Client: A helix tyrosine, with a run of arginines nearby, marks this site on a STAS domain-containing protein from Streptomyces. The binder is an antibody Fv.

Target: MDATKPIVLVIAGHLTPAEVPRFYEELYERLYGELAALPDDFGAAEVICEVGGLVRPNLAAVEVLARLRLDARRRGCRVRLRGAARELRLLLDLVGLGDMAL

Starting binder: VH: QVQLQQSGPRLVRPSQTLSLTCAISGDSVSNSRVAWSWIRQSPSRGLEWLGRTYYLSQWFNDYAVSVKSRITVNPDTSRNQFTLQLNSVTPEDTALYYCARSPIFPGGGEGAFDYWGQGTLVTVSS VL: QSALTQPASVSGSPGQSITISCTGTSSDFREDQLVSWYQQHPDKAPKVLLYENSKRPSGVSSRFSGSKSGNTASLTISGLQAEDQADYHCSSEINVKRLVFGGGTKLTVL

Structure prediction before any mutation:
């Protein structure tokens, strides 16, 4: 089984609270498509979110990441963040999600 | 309102292919927010999910391990329907067969079968 | 792969409350996975009662409630009525590619 290739999702730009529902649906649709394309005997998947492109990270961005972690975990996937800036790391720590960052 | 109407033969001989059709009204088989499944029911095994088809920029299939070598589920966009083919059947494939729809997004009922066909009892015997 | 385990039958009297359990293994049925419940009357297709452990679709009575703790989901029916006599099934999507049902529970209203 070739089970260790990570799925990479790029999250960039500035996200407002009003944008969260639609942005998350599109993000999850990308994840689901990546999972659906895997072989039926694929083992556990790792999801790497490239977040270095986030501009002025805020609680809306944290909400998206928290939802993704929860929903991906239900699919047997672990979510890790790459490139999290100090601002984002502090927000994640504040809400107890600091362990997501690589 | 979404409705699923099944059709197909009710008697199939061993070693042959079981084929069923599920016609959809009130929705599209290419609706990218849902998946289209076949599920069967027997007294000995209860409800058993067999497989599904769905469209996310391309067509995908997922099949239960127990039938993966014998099953095909195909969409037909021109007739707005999807089909089940189960090859090399044995009497253990005798069951009541259902088609069903399920959302594929979180918060919308992902994985829950919200609309079902009427059921087709298929008997496999000589 | 493991099925979800339900009791084969339960019974209750009109007006009582009953609970039906749905239990899986820790490898197949993790705490964060979601359960759906279906009611099936004789000669009828199943009908969704609950999704995402406890959410009711429009038109489903508030007498039906659900919860999940660890590897066990529960459907509770309060104020039993004669029309509640039916089969009840749980289901879950374990991974992207695996959907499973419990063995079913026959509810008798005495």
């Amino acid at each position: 089984m070739d089970a260790t290739k990570p799925i990479v999702l790029v999250i960039a730009g500035h996200l407002t609270p009003a944008e969260v529902p639609r942005f998350y649906e599109e993000l999850y649709e990308r994840l689901y498509g990546e999972l659906a394309a895997l072989p039926d005997d694929f083992g556990a998947a790792e999801v790497i979110c490239e977040v270095g492109g986030l501009v002025r990270p805020n609680l809306a961005a944290v909400e998206v990441l928290a939802r993704l972690r929860l929903d991906a975990r239900r699919r047997g996937c672990r979510v890790r963040l790459r490139g999290a800036a100090r601002e984002l790391r502090l927000l994640l720590d504040l809400v107890g999600l600091g362990d997501m960052a690589l | 309102q979404v409705q699923l109407q099944q059709s197909g033969p009710r008697l199939v001989r061993p070693s042959q292919t079981l084929s069923l059709t599920c016609a959809i009204s009130g929705d599209s088989v290419s609706n990218s927010r849902v998946a289209w499944s076949w599920i069967r029911q027997s007294p000995s095994r209860g409800l058993e999910w067999l497989g599904r088809t769905y469209y996310l920029s391309q067509w995908f299939n997922d099949y239960a391990v127990s039938v993966k070598s014998r099953i095909t589920v195909n969409p037909d966009t021109s007739r707005n329907q999807f089909t089940l083919q189960l090859n090399s059947v044995t009497p253990e494939d005798t069951a009541l067969y259902y088609c069903a729809r399920s959302p594929i997004f979180p918060g919308g009922g992902e994985g829950a079968f919200d609309y079902w066909g009427q059921g087709t009892l298929v008997t496999v015997s000589s | 792969q493991s099925a979800l385990t339900q009791p084969a039958s339960v019974s209750g009297s009109p007006g009582q409350s009953i609970t039906i359990s749905c239990t899986g293994t820790s490898s197949d049925f993790r705490e964060d996975q979601l359960v759906s419940w279906y009611q099936q009357h004789p000669d009828k297709a199943p009908k969704v009662l609950l999704y995402e452990n406890s959410k009711r679709p429009s038109g489903v009575s508030s007498r039906f409630s659900g919860s999940k703790s660890g590897n066990t989901a529960s459907l509770t029916i309060s104020g039993l009525q004669a029309e509640d006599q039916a089969d009840y099934h749980c289901s879950s999507e374990i991974n992207v590619k695996r959907l499973v049902f419990g063995g079913g529970t026959k509810l008798t209203v005495l």

Consultant: The structures and effects here are all computational, with each verdict coming from a prediction rather than an experiment. HC and LC mark the binder's heavy and light chains, and unmarked residues are the target's. Numbering is sequential along each chain, not an antibody scheme.

Client: The first trial is LC Glu93→Trp/Lys97→Arg. The glutamate forms a salt bridge with Arg75, while the lysine pairs with Asp40 and hydrogen-bonds to the backbone of Ala36 and Leu38.

Consultant: Predicted binding is greatly reduced, so the starting design remains the template, meaning the best so far. No reliable pose emerges. Swapping a charge partner for a bulky ring may be responsible, but the substitutions are not tested separately.

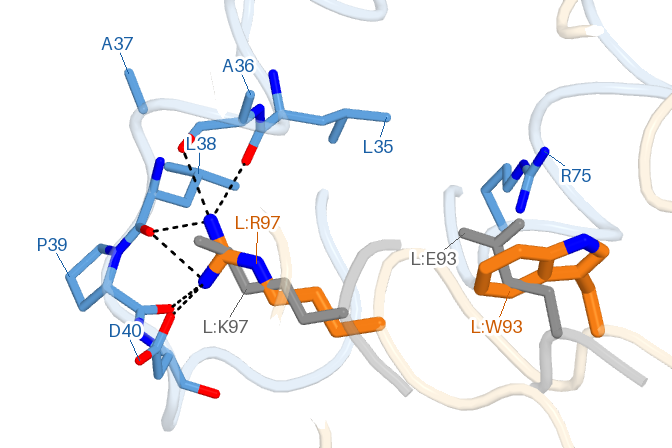
LC Glu93→Trp/Lys97→Arg near Ala36, Asp40 and Arg75, with old side chains gray, new ones orange and target residues blue. In every panel, a dashed line is a polar contact in that particular model; the discussion ignores those that don't recur across predictions.

Client: What about HC Phe60→Gln? This CDR-H2 ring rests on Ala36 and Ala37.

Consultant: It is predicted to weaken binding. The antibody's placement becomes uncertain; a polar amide probably covers the alanine methyl groups less well than a hydrophobic ring.

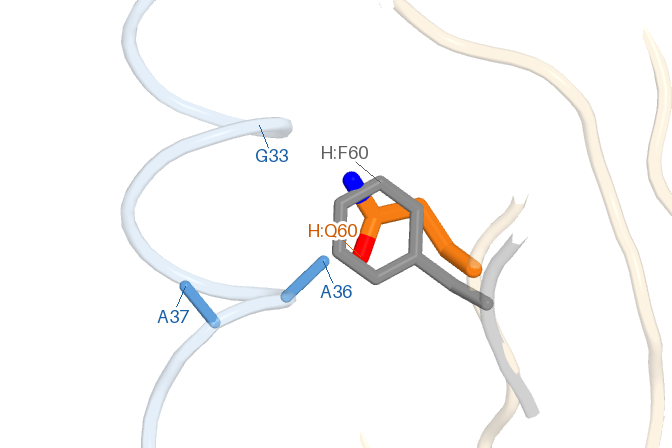
HC Phe60→Gln beside Gly33, Ala36 and Ala37.

Client: LC Asp32→Gln removes a CDR-L1 charge that pairs with Arg73.

Consultant: Predicted binding is essentially unchanged, and the template stays. Glutamine only grazes Arg73 and Arg74, while LC Lys97 gains contact with Phe42. This salt bridge seems dispensable.

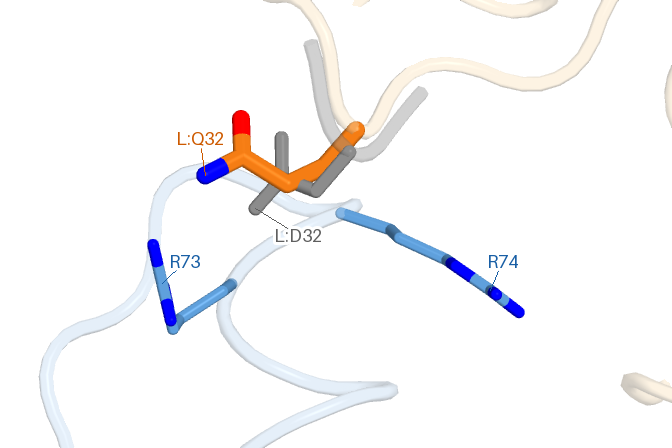
LC Asp32→Gln beside Arg73 and Arg74.

Client: And HC Pro106→Tyr, where CDR-H3 meets Tyr28 and Asp71?

Consultant: The variant is predicted to bind more weakly. Its contacts cannot be assigned with confidence, but a compact, rigid proline may shape the loop and fit where tyrosine cannot.

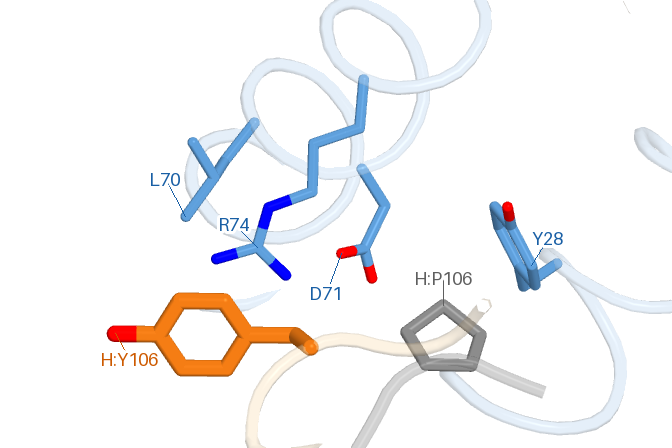
HC Pro106→Tyr near Tyr28, Leu70, Asp71 and Arg74.

Client: Next door, HC Phe105→Gly removes a ring lying against Tyr28 and Glu29.

Consultant: That is expected to reduce affinity. There is no dependable pose, though glycine presumably gives up the packing and makes the loop more flexible.

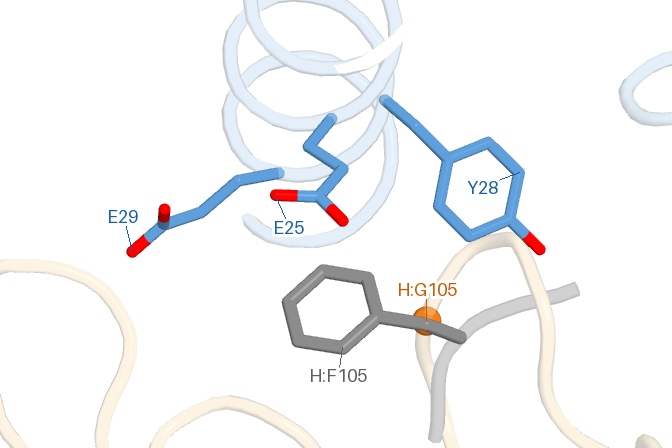
HC Phe105→Gly near Glu25, Tyr28 and Glu29.

Client: How does HC Ile104→Leu/LC Asp32→Glu fare? The isoleucine touches Tyr32, and the aspartate pairs with Arg73.

Consultant: Predicted binding is improved, and both substitutions enter the template. Leucine keeps the Tyr32 contact and adds a backbone hydrogen bond to Arg75, while HC Phe105 also reaches Tyr32. The glutamate lies against Arg73 and Arg74 without a salt bridge in this model. Better seating of CDR-H3 is plausible, but this trial cannot divide the credit.

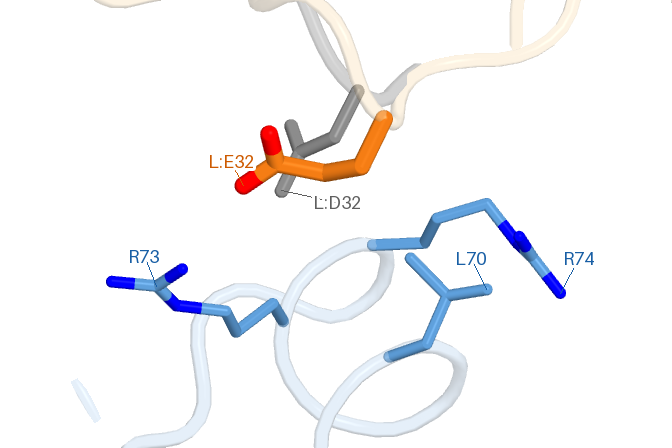
LC Asp32→Glu near Leu70, Arg73 and Arg74.

Client: In that template, HC Arg33 of CDR-H1 forms salt bridges with Glu25 and Glu29. What does HC Arg33→Gly do?

Consultant: It is predicted to diminish binding sharply, leaving no trustworthy pose. Glycine cannot make those bridges, but it may also unsettle the loop, so charge need not be the cause.

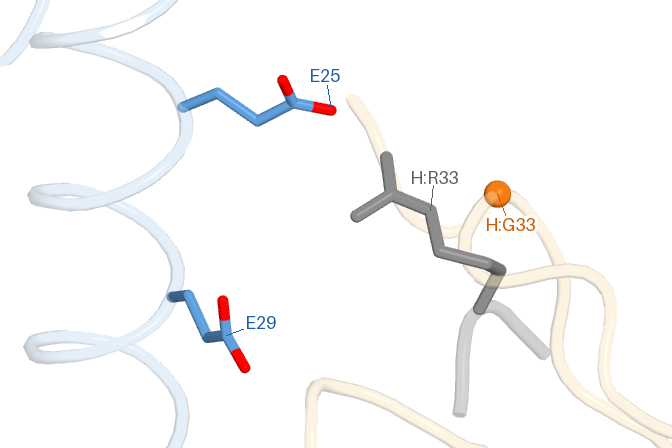
HC Arg33→Gly beside Glu25 and Glu29.

Client: Consider HC Phe105→Gly/LC Leu34→Tyr. The phenylalanine now contacts Tyr28, Glu29 and Tyr32, and the CDR-L1 leucine touches Arg74.

Consultant: This pair is predicted to bind far more weakly, with the complex poorly defined. The glycine is already unfavorable alone in the earlier template, so the tyrosine's share is unclear.

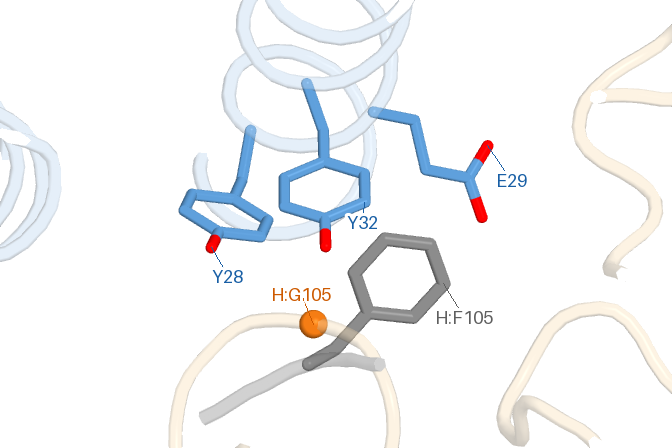
HC Phe105→Gly near Tyr28, Glu29 and Tyr32.

Client: HC Arg52→Leu/Leu56→Ser changes CDR-H2. The arginine hydrogen-bonds to Tyr32 but sits near the like charge of Arg75; the original leucine leans on Tyr32.

Consultant: Predicted binding is strongly reduced, and no clear pose results. Losing a hydrogen bond and hydrophobic cover at Tyr32 may outweigh any relief from repulsion, although neither substitution can be blamed individually.

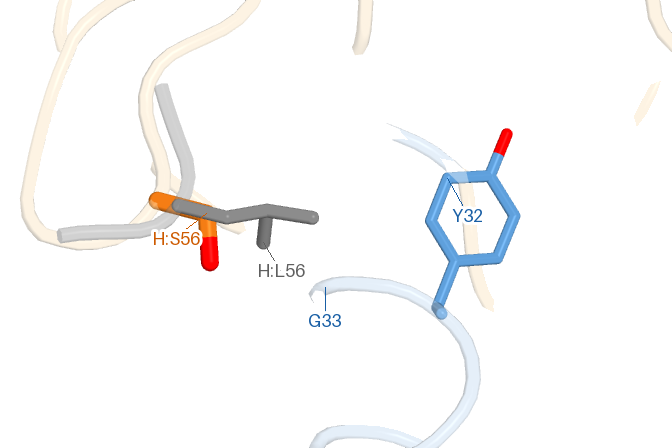
HC Leu56→Ser, laid onto the template's pose, near Tyr32 and Gly33.

Client: What happens with LC Val96→Phe? This CDR-L3 valine contacts Leu35, Phe42 and Arg75.

Consultant: It is expected to enhance affinity and joins the template. The ring spans Tyr32, Leu35, Ala36 and Arg75, and the residue's backbone hydrogen-bonds to that of Arg75. It probably fills this largely nonpolar patch better than valine.

The heavy chain adjusts too. Gains include a backbone hydrogen bond from HC Tyr63 to Asp40, while HC Arg52 and HC Tyr54 let go of Tyr32, and HC Arg33 loses Glu29.

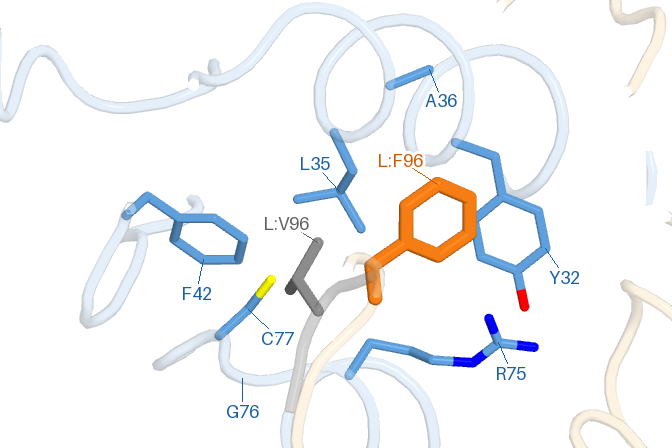
LC Val96→Phe among Tyr32, Leu35, Ala36, Phe42 and Arg75.

Client: HC Arg33→Asn replaces an arginine now paired only with Glu25.

Consultant: Predicted binding is about the same, so arginine stays. Asparagine makes no lasting target contact. That suggests the bridge is optional here and that glycine's penalty reflects loop structure, though the two trials use different templates.

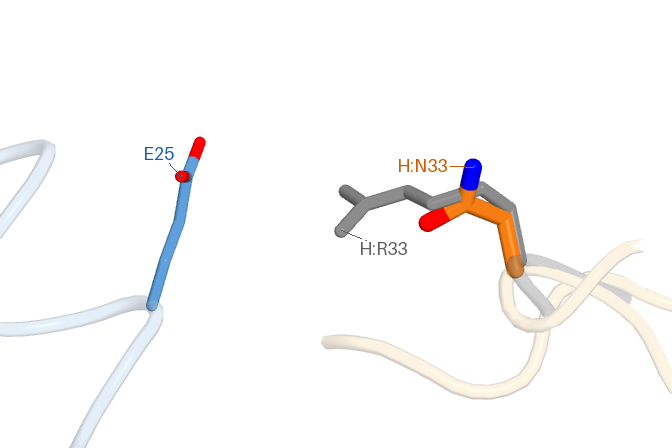
HC Arg33→Asn beside Glu25.

Client: And HC Tyr54→Val, in CDR-H2? The tyrosine currently rests on Ala36.

Consultant: This is predicted to strengthen binding and is carried forward. Valine sits against Tyr32, HC Arg52 regains its hydrogen bond there, HC Phe60 reaches the same ring, and HC Leu56 meets Glu29. The backbone hydrogen bonds from HC Tyr63 and HC Leu104 disappear. A smaller side chain seems to let the loop settle around Tyr32.

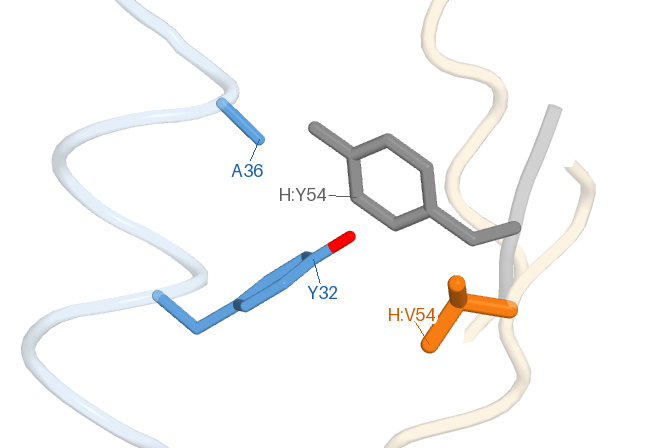
HC Tyr54→Val near Tyr32 and Ala36.

Client: LC Asn95→Gly removes a CDR-L3 side chain that touches Arg75 and hydrogen-bonds to the Gly76 backbone.

Consultant: It leaves predicted binding roughly unchanged and is not kept. Glycine and LC Gln33 both hydrogen-bond to the Arg74 backbone, while LC Phe96 loses its bond to Arg75. The gains and losses may cancel.

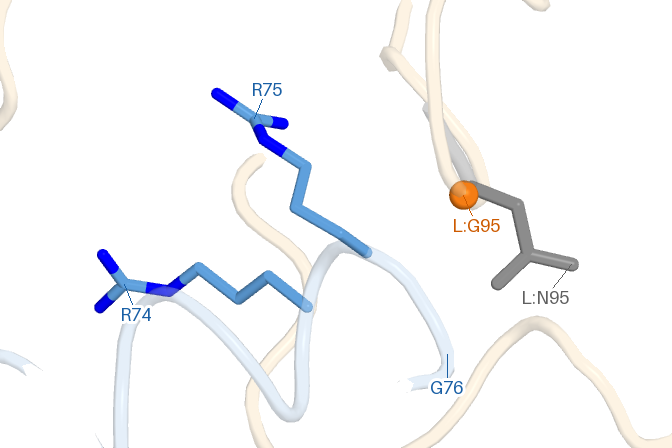
LC Asn95→Gly near Arg74, Arg75 and Gly76.

Client: What of LC Glu32→Gly? The glutamate now lies along Arg73 and Arg74, with a salt bridge to the former and a backbone hydrogen bond to the latter.

Consultant: It is expected to reduce affinity greatly. Glycine scarcely reaches Arg74, LC Arg30 loses its bond to Arg73, and LC Asn95 loses Arg75 and Gly76, although LC Glu93 gains a bridge to Arg75. A side chain here probably steadies the neighboring light-chain contacts.

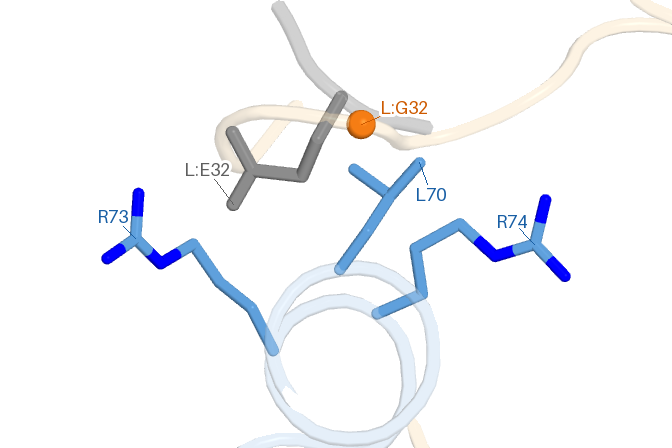
LC Glu32→Gly near Leu70, Arg73 and Arg74.

Client: LC Glu32→Asp instead shortens that partner of Arg73 and Arg74.

Consultant: Predicted binding is little changed, and glutamate remains. Aspartate keeps the salt bridge and backbone bond with less packing. Either acid seems adequate, which points to HC Ile104→Leu as the likelier source of the earlier paired gain.

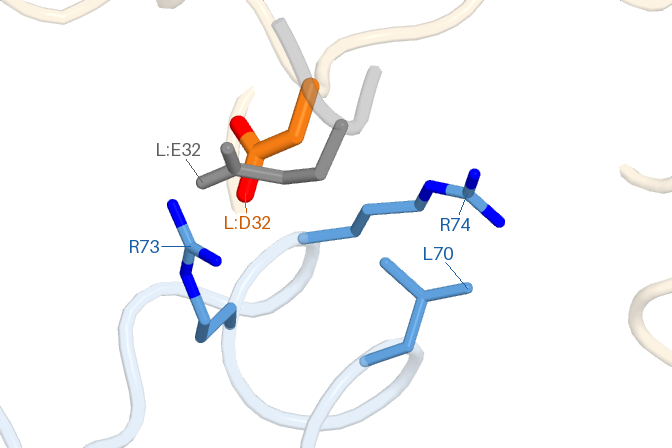
LC Glu32→Asp near Leu70, Arg73 and Arg74.

Client: Which design is best overall?

Consultant: The one carrying HC Tyr54→Val/Ile104→Leu and LC Asp32→Glu/Val96→Phe. It is predicted to bind far more tightly than the start, with a confidently modelled interface.

Final binder: VH: QVQLQQSGPRLVRPSQTLSLTCAISGDSVSNSRVAWSWIRQSPSRGLEWLGRTVYLSQWFNDYAVSVKSRITVNPDTSRNQFTLQLNSVTPEDTALYYCARSPLFPGGGEGAFDYWGQGTLVTVSS VL: QSALTQPASVSGSPGQSITISCTGTSSDFREEQLVSWYQQHPDKAPKVLLYENSKRPSGVSSRFSGSKSGNTASLTISGLQAEDQADYHCSSEINFKRLVFGGGTKLTVL

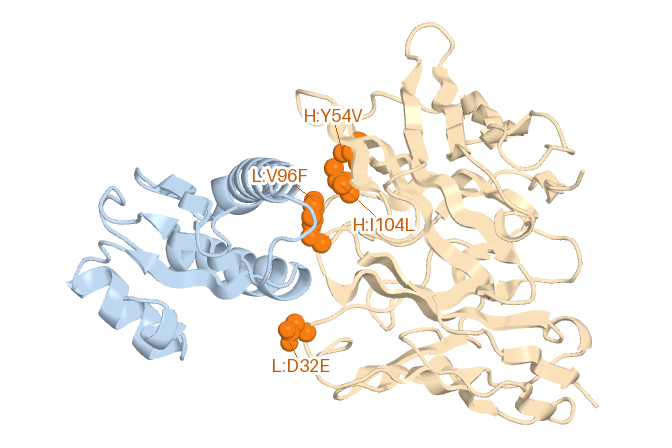
The final complex, with the target pale blue, the binder pale orange and side chains that differ from the start as orange spheres.

Client: So what does this target want from a binder?

Consultant: The predictions favor a hydrophobic collar around Tyr32: compact HC Val54, aliphatic HC Leu56 and HC Leu104, and aromatic HC Phe60 and LC Phe96, with HC Arg52 supplying a hydrogen bond. Size depends on position, since HC 54 favors shrinking and LC 96 favors growing. Beside Tyr28, they favor keeping the ring of HC Phe105 and the rigid HC Pro106.

Around that core, LC Glu32 pairs with Arg73, HC Glu110 with Arg75, and HC Lys68 and LC Lys97 with Asp40. Not every charge appears necessary, as glutamine is tolerated at LC 32 and asparagine at HC 33.

The predictions disfavor glycine at HC 33, HC 105 and LC 32, though LC 95 accepts it. They also argue against glutamine at HC 60, tyrosine at HC 106, and the pairs HC Arg52→Leu/Leu56→Ser and LC Glu93→Trp/Lys97→Arg.